# Side-chain changes in a minibinder for a TfoX C-terminal domain

A binder for this site has to cover exposed leucines on a helical surface while accommodating the acidic and basic side chains around them. The target is a TfoX C-terminal domain-containing protein from Pseudomonadota, and the binder has 73 residues. All structures and binding outcomes here are computed, not measured.

Target sequence: MAAENGRLFPGIGPKSGEMLRAAGITSLPQFRELGSVRAYVMVKRAARENPSLNFKPSLNFLWGLEGLLTGEHWRDIAKNERTSLLLALEEAERNRSSS

Starting binder: QLSARERRRRERIEARIRAKFRRYERDPEMQRIRREVLKANGEGSFQSYEDLFLAMAELRERREDFGDYFDLQ

This is the structural model for those sequences.
Amino acid sequence: MAAENGRLFPGIGPKSGEMLRAAGITSLPQFRELGSVRAYVMVKRAARENPSLNFKPSLNFLWGLEGLLTGEHWRDIAKNERTSLLLALEEAERNRSSS
Amino acid sequence: QLSARERRRRERIEARIRAKFRRYERDPEMQRIRREVLKANGEGSFQSYEDLFLAMAELRERREDFGDYFDLQ
């Protein structure tokens, strides 16, 4: 399903690309429109619904997704944007309109 | 030195966190998580609601590091 060793788009590794694709995220413009938090929630749902995928996304994955959008390293995201992203994550997981 | 814009942004974040803790008072699951975090770290170990919020959010996400498969390159 990937053009190049499972890569969905530039800057993403094959495994991360598989997780996004399994969540229904198949292009960079789509990912940019969704944002890191919604994409992360969608990947968590896909992992729950499809155990055969055998992946368990963690907060490090969330930091990486945001880093893809901003161009910052995921460690800098984890240091500087953690609170804002976790607030958004709690709201997205509670919000029934975002499904 | 923080700019006025950044200071206001941080104040809004802090206000959102305080509002969440007001809602947590009515949420038994979040109260259990808070107690677990405080017991594990000590009652006086957090100097701000932000640090407590972060510890609670990380506990909810199970703290498993997906870094074994984290690959953005």

The starting design meets the target mainly through its first and third helices and the loop at its tail.

## 1. Binder Ala57 and Leu72

With leucine in place of Ala57 and arginine in place of Leu72, binding is predicted to be weaker than for the starting design. Ala57, in helix 3, rests on target Leu86, while Leu72, in the tail, touches target Gly64 and Leu68. The variant has no reliable pose, and the two effects cannot be separated. Neither change is kept.

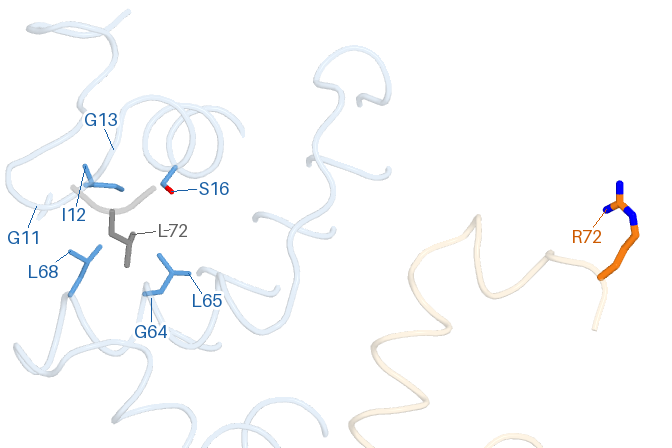
Arginine (orange) in place of Leu72 (gray), overlaid on the earlier pose near target Gly64, Leu65 and Leu68 (blue). The close-ups each come from a single predicted structure, whose polar contacts are dashed; the text follows the consensus of the predictions, so the two can differ.

## 2. Binder Leu54

For glutamate in place of Leu54, the predicted binding outlook is strongly negative. Leu54, in helix 3, lies against target Arg82 and Thr83. Although glutamate could in principle pair with the arginine, no dependable pose emerges, suggesting that this spot needs nonpolar contact. Leucine stays.

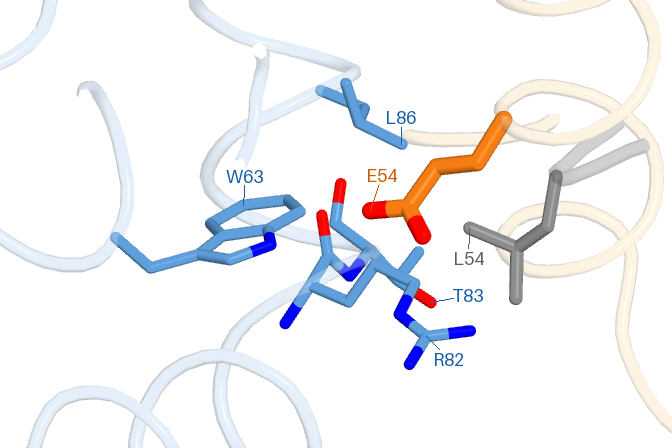
Glutamate in place of Leu54, overlaid on the earlier pose beside target Arg82, Thr83 and Leu86.

## 3. Binder Glu50

Alanine in place of Glu50 gives a much worse predicted binder and is dropped. This helix 3 glutamate both touches target Thr83 and hydrogen-bonds to it. A methyl group cannot make that bond, which may explain why the variant's placement becomes uncertain.

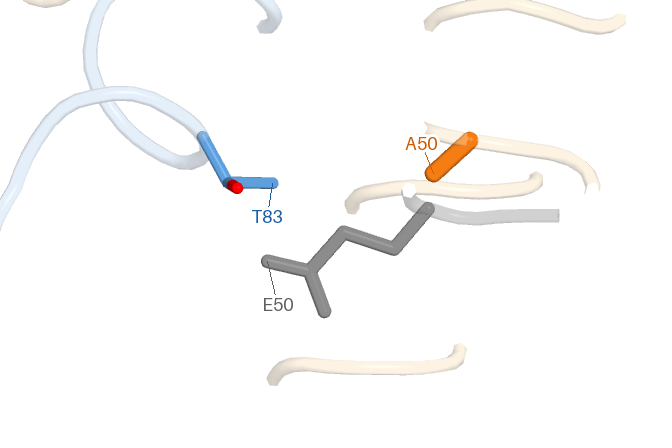
Alanine in place of Glu50, overlaid on the earlier pose beside target Thr83.

## 4. Binder Ile17

The variant with glutamine in place of Ile17 loses much of its predicted affinity and has no well-defined pose. Ile17, in helix 1, covers target Leu87, and a polar amide is probably a poor partner for that hydrocarbon surface. The change is discarded.

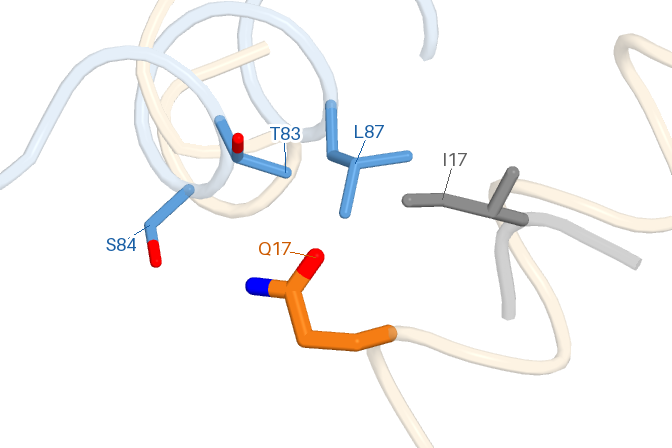
Glutamine in place of Ile17, overlaid on the earlier pose near target Thr83 and Leu87.

## 5. Binder Ile13

With methionine in place of Ile13, the design is expected to bind about as strongly as the starting one. Both nonpolar side chains reach from helix 1 to target Thr83. The pose shifts: binder Glu64 pairs with target Lys44 but approaches the like-charged Glu93, and binder Asp65 loses its hydrogen bond to target Asn60. Isoleucine is retained.

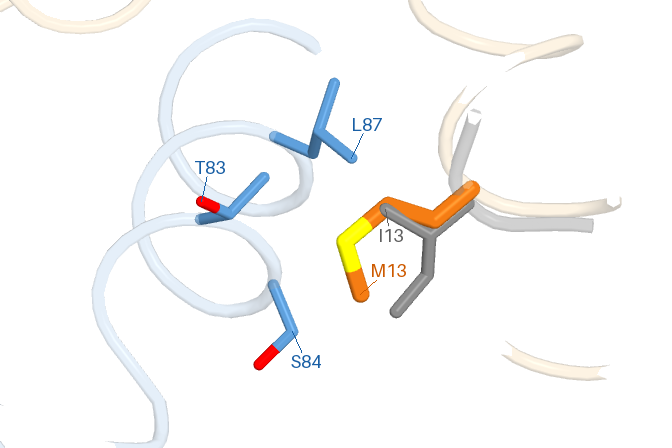
Methionine in place of Ile13, with target Thr83, Ser84 and Leu87.

## 6. Binder Arg60

As a variant of the starting design, phenylalanine in place of Arg60 is predicted to be a far weaker binder. Arg60, in helix 3, forms a salt bridge with target Glu90. An uncharged ring cannot replace that pairing, a plausible reason why no reliable pose is found. Arginine stays.

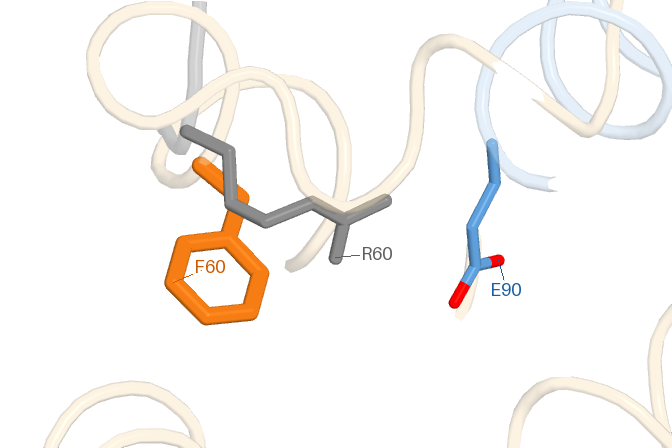
Phenylalanine in place of Arg60, overlaid on the earlier pose beside target Glu90.

## 7. Binder Leu54

With valine in place of Leu54, predicted binding is enhanced. Valine keeps the contacts with target Arg82 and Thr83 and adds Leu86, so the shorter side chain may let the helix seat better. The pose shifts, with the same gains and loss at binder Glu64 and Asp65 as in design 5, which brought no benefit there. This becomes the best design so far.

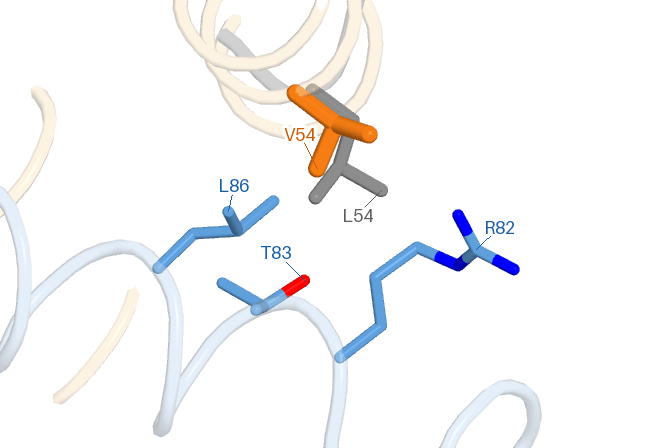
Valine in place of Leu54, with target Arg82, Thr83 and Leu86.

## 8. Binder Phe53

For leucine in place of Phe53, the computed outlook is much poorer than for design 7. The ring, in helix 3, spans target Leu86 and Leu87. Leucine is also nonpolar but probably cannot supply the same broad face, and the pose becomes uncertain. Phenylalanine stays.

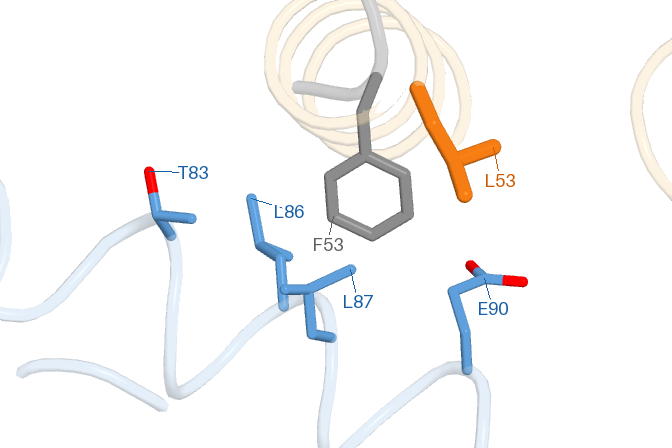
Leucine in place of Phe53, with target Thr83, Leu86, Leu87 and Glu90.

## 9. Binder Ala57

Valine in place of Ala57 yields a worse predicted binder and is dropped. Valine keeps the contact with target Leu86 and, along with binder Phe53, now touches target Glu90. However, binder Lys20 loses its salt bridges to target Glu90 and Glu91, and binder Arg9 its hydrogen bond to target Ser84. These losses may outweigh the added packing.

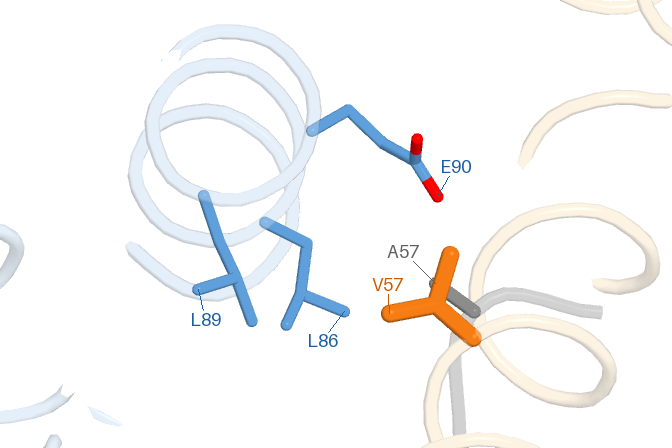
Valine in place of Ala57, with target Leu86, Leu89 and Glu90.

## 10. Binder Ile17 and Phe53

The variant with valine in place of Ile17 and isoleucine in place of Phe53 loses predicted affinity heavily. Both original residues cover target Leu87, and the variant cannot be placed reliably. Loss of the ring is a suspect, given design 8, but this pair alone cannot establish that. Neither change is kept.

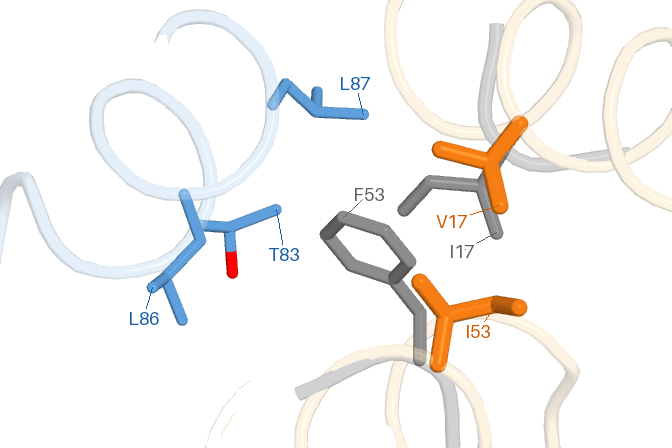
Valine in place of Ile17 and isoleucine in place of Phe53, overlaid on the earlier pose near target Thr83, Leu86 and Leu87.

## 11. Binder Glu61

With methionine in place of Glu61, the design is expected to bind more weakly than the best design so far. This helix 3 glutamate hydrogen-bonds to target Tyr40, pairs with Lys44 and touches Leu59; methionine keeps only the last contact. Binder Lys20 also loses its bridge to target Glu91. Relief of the like-charge approach to target Glu93, and new contacts from binder Asp68 to target Lys56 and Ser58, apparently do not compensate. Glutamate stays.

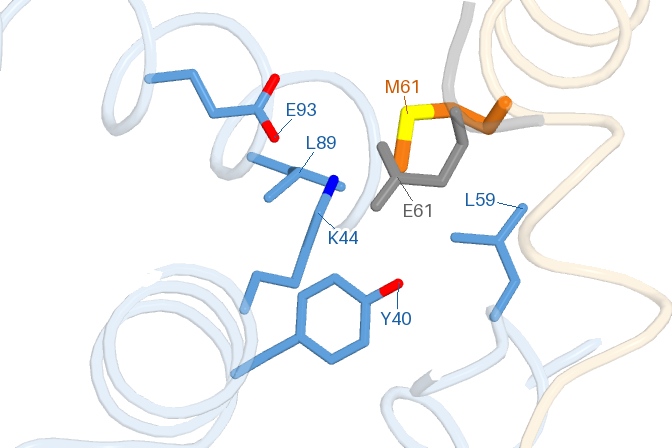
Methionine in place of Glu61, with target Tyr40, Lys44, Leu59 and Glu93.

## 12. Binder Glu58

As a variant of design 7, arginine in place of Glu58 is a far weaker binder by prediction. Glu58, in helix 3, touches target Leu59 and forms a salt bridge with Arg82. Reversing the charge presumably turns attraction into repulsion, and no dependable pose remains. The change is discarded.

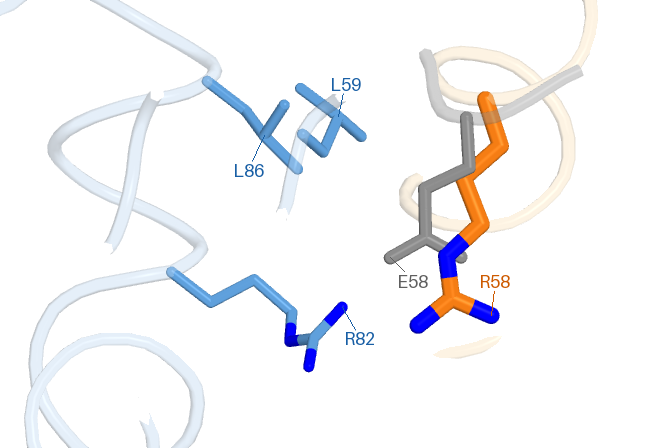
Arginine in place of Glu58, overlaid on the earlier pose near target Leu59 and Arg82.

## 13. Binder Ile17

With valine in place of Ile17, predicted binding improves on design 7. Valine still covers target Leu87. Binder Ile13 and Phe53 gain contact with target Thr83, and binder Tyr24 with target Glu90, although binder Arg9 loses its bond to target Ser84. The smaller nonpolar group may let its neighbors settle closer. The result also points to the Phe53 change as the liability in design 10. This becomes the best design so far.

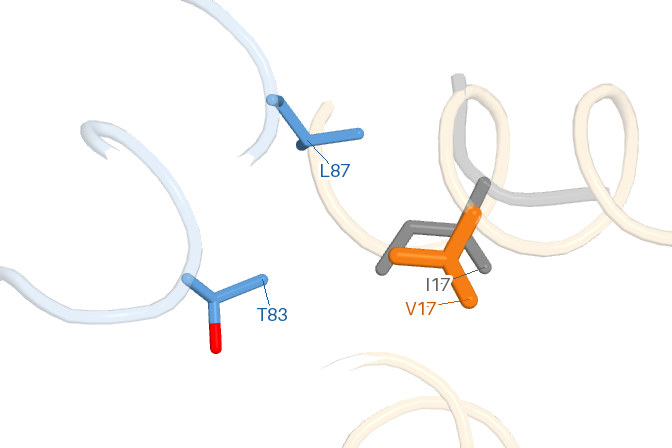
Valine in place of Ile17, with target Thr83 and Leu87.

## 14. Binder Asp65

For leucine in place of Asp65, the predicted outlook is sharply negative relative to design 13, and the pose is unreliable. Asp65, late in helix 3, has no persistent target contact in design 13, so the contacts do not explain the loss. Aspartate stays.

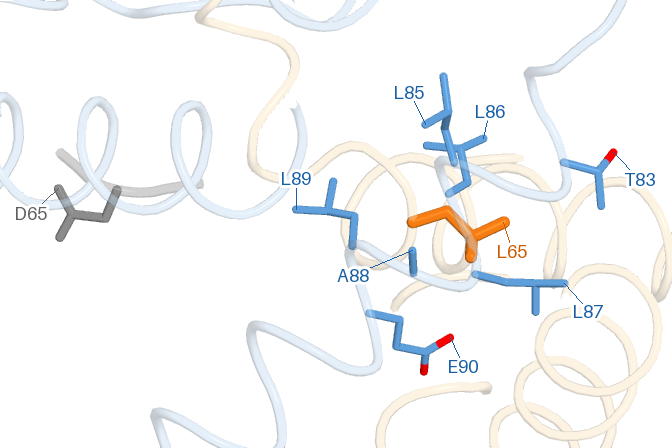
Leucine in place of Asp65, overlaid on the earlier pose, with target Thr83 and Leu85 through Glu90.

## 15. Binder Ala57 and Leu72

Methionine in place of Ala57 together with proline in place of Leu72 gives a better predicted binder. Methionine touches target Glu90 as well as Leu86, while the tail position goes from grazing target Asn54 to no lasting contact. Binder Lys20 gains packing against target Glu91, and binder Tyr24 loses it against Glu90. Flexible methionine may fit where branched side chains do not, but neither change is isolated. Both carry forward into the best design so far.

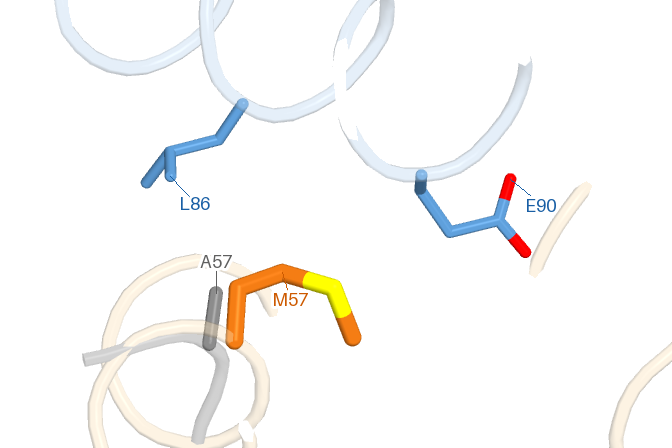
Methionine in place of Ala57, with target Leu86 and Glu90.

## 16. Binder Asp65

The variant with leucine in place of Asp65 roughly keeps the predicted affinity of design 15. Aspartate now touches target Lys56; leucine does too, adding a backbone hydrogen bond to it and contact with target Pro57. The contrast with design 14 suggests that this change depends on the rest of the binder. It is not adopted.

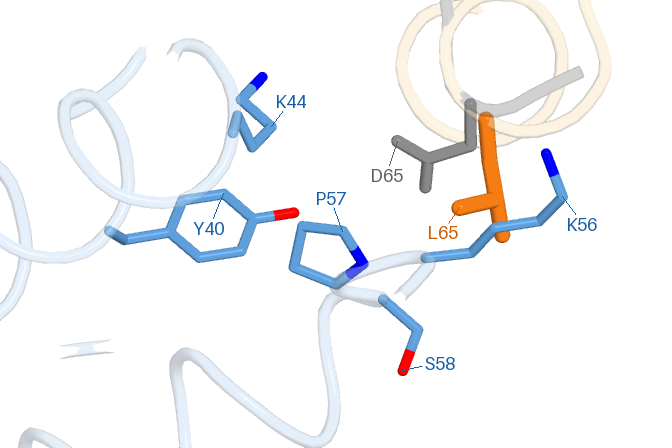
Leucine in place of Asp65, with target Lys56, Pro57 and Ser58.

## 17. Binder Asp71

With glycine in place of Asp71, the design is expected to bind about as strongly as design 15. Neither residue at this tail position holds a contact with the target, consistent with the neutral outcome. Aspartate is retained.

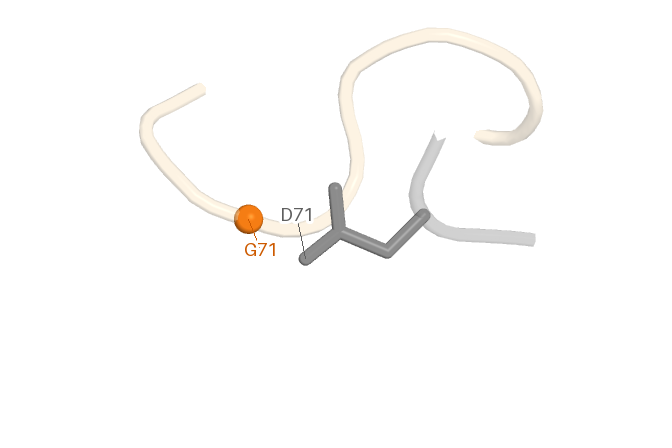
Glycine in place of Asp71, with the earlier binder overlaid on the new pose and no target residue near enough to draw.

## What the predictions favor

Design 15 is the best overall, with a confidently modelled interface and far better predicted binding than the start. It carries Val17, Val54, Met57 and Pro72.

Final binder: QLSARERRRRERIEARVRAKFRRYERDPEMQRIRREVLKANGEGSFQSYEDLFVAMMELRERREDFGDYFDPQ

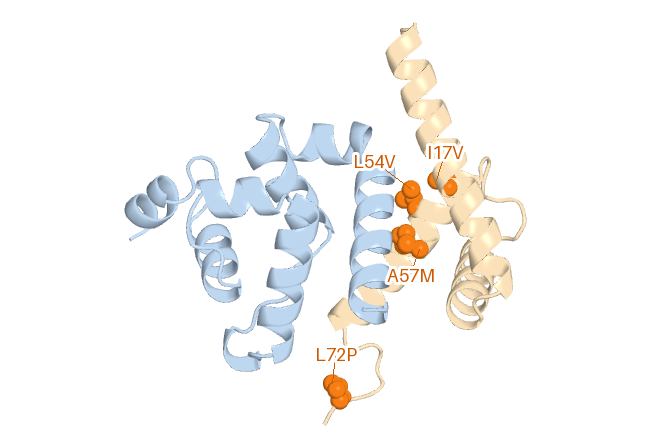
The final complex, with the target pale blue, the binder pale orange and the changed side chains as orange spheres.

The predictions favor nonpolar cover for target Thr83, Leu86 and Leu87: an aromatic ring at binder position 53, compact valines at 17 and 54, and isoleucine or methionine at 13. Methionine at 57 is supported only alongside Pro72.

Around this patch they favor matched polar partners: binder Glu50 for target Thr83, Glu58 for target Arg82, and Glu61 for target Tyr40 and Lys44. Target Glu90 and Glu91 suit basic residues such as binder Lys20. Arg60 is also worth keeping, although its initial salt bridge is not evident in the final model.

The changes to avoid are polar side chains at binder positions 17 and 54, aliphatic replacements for Phe53, valine at 57, and removal or reversal of the charges at 50, 58, 60 and 61. Leucine at 65 offers no predicted gain and can be costly, while position 71 appears to contribute little.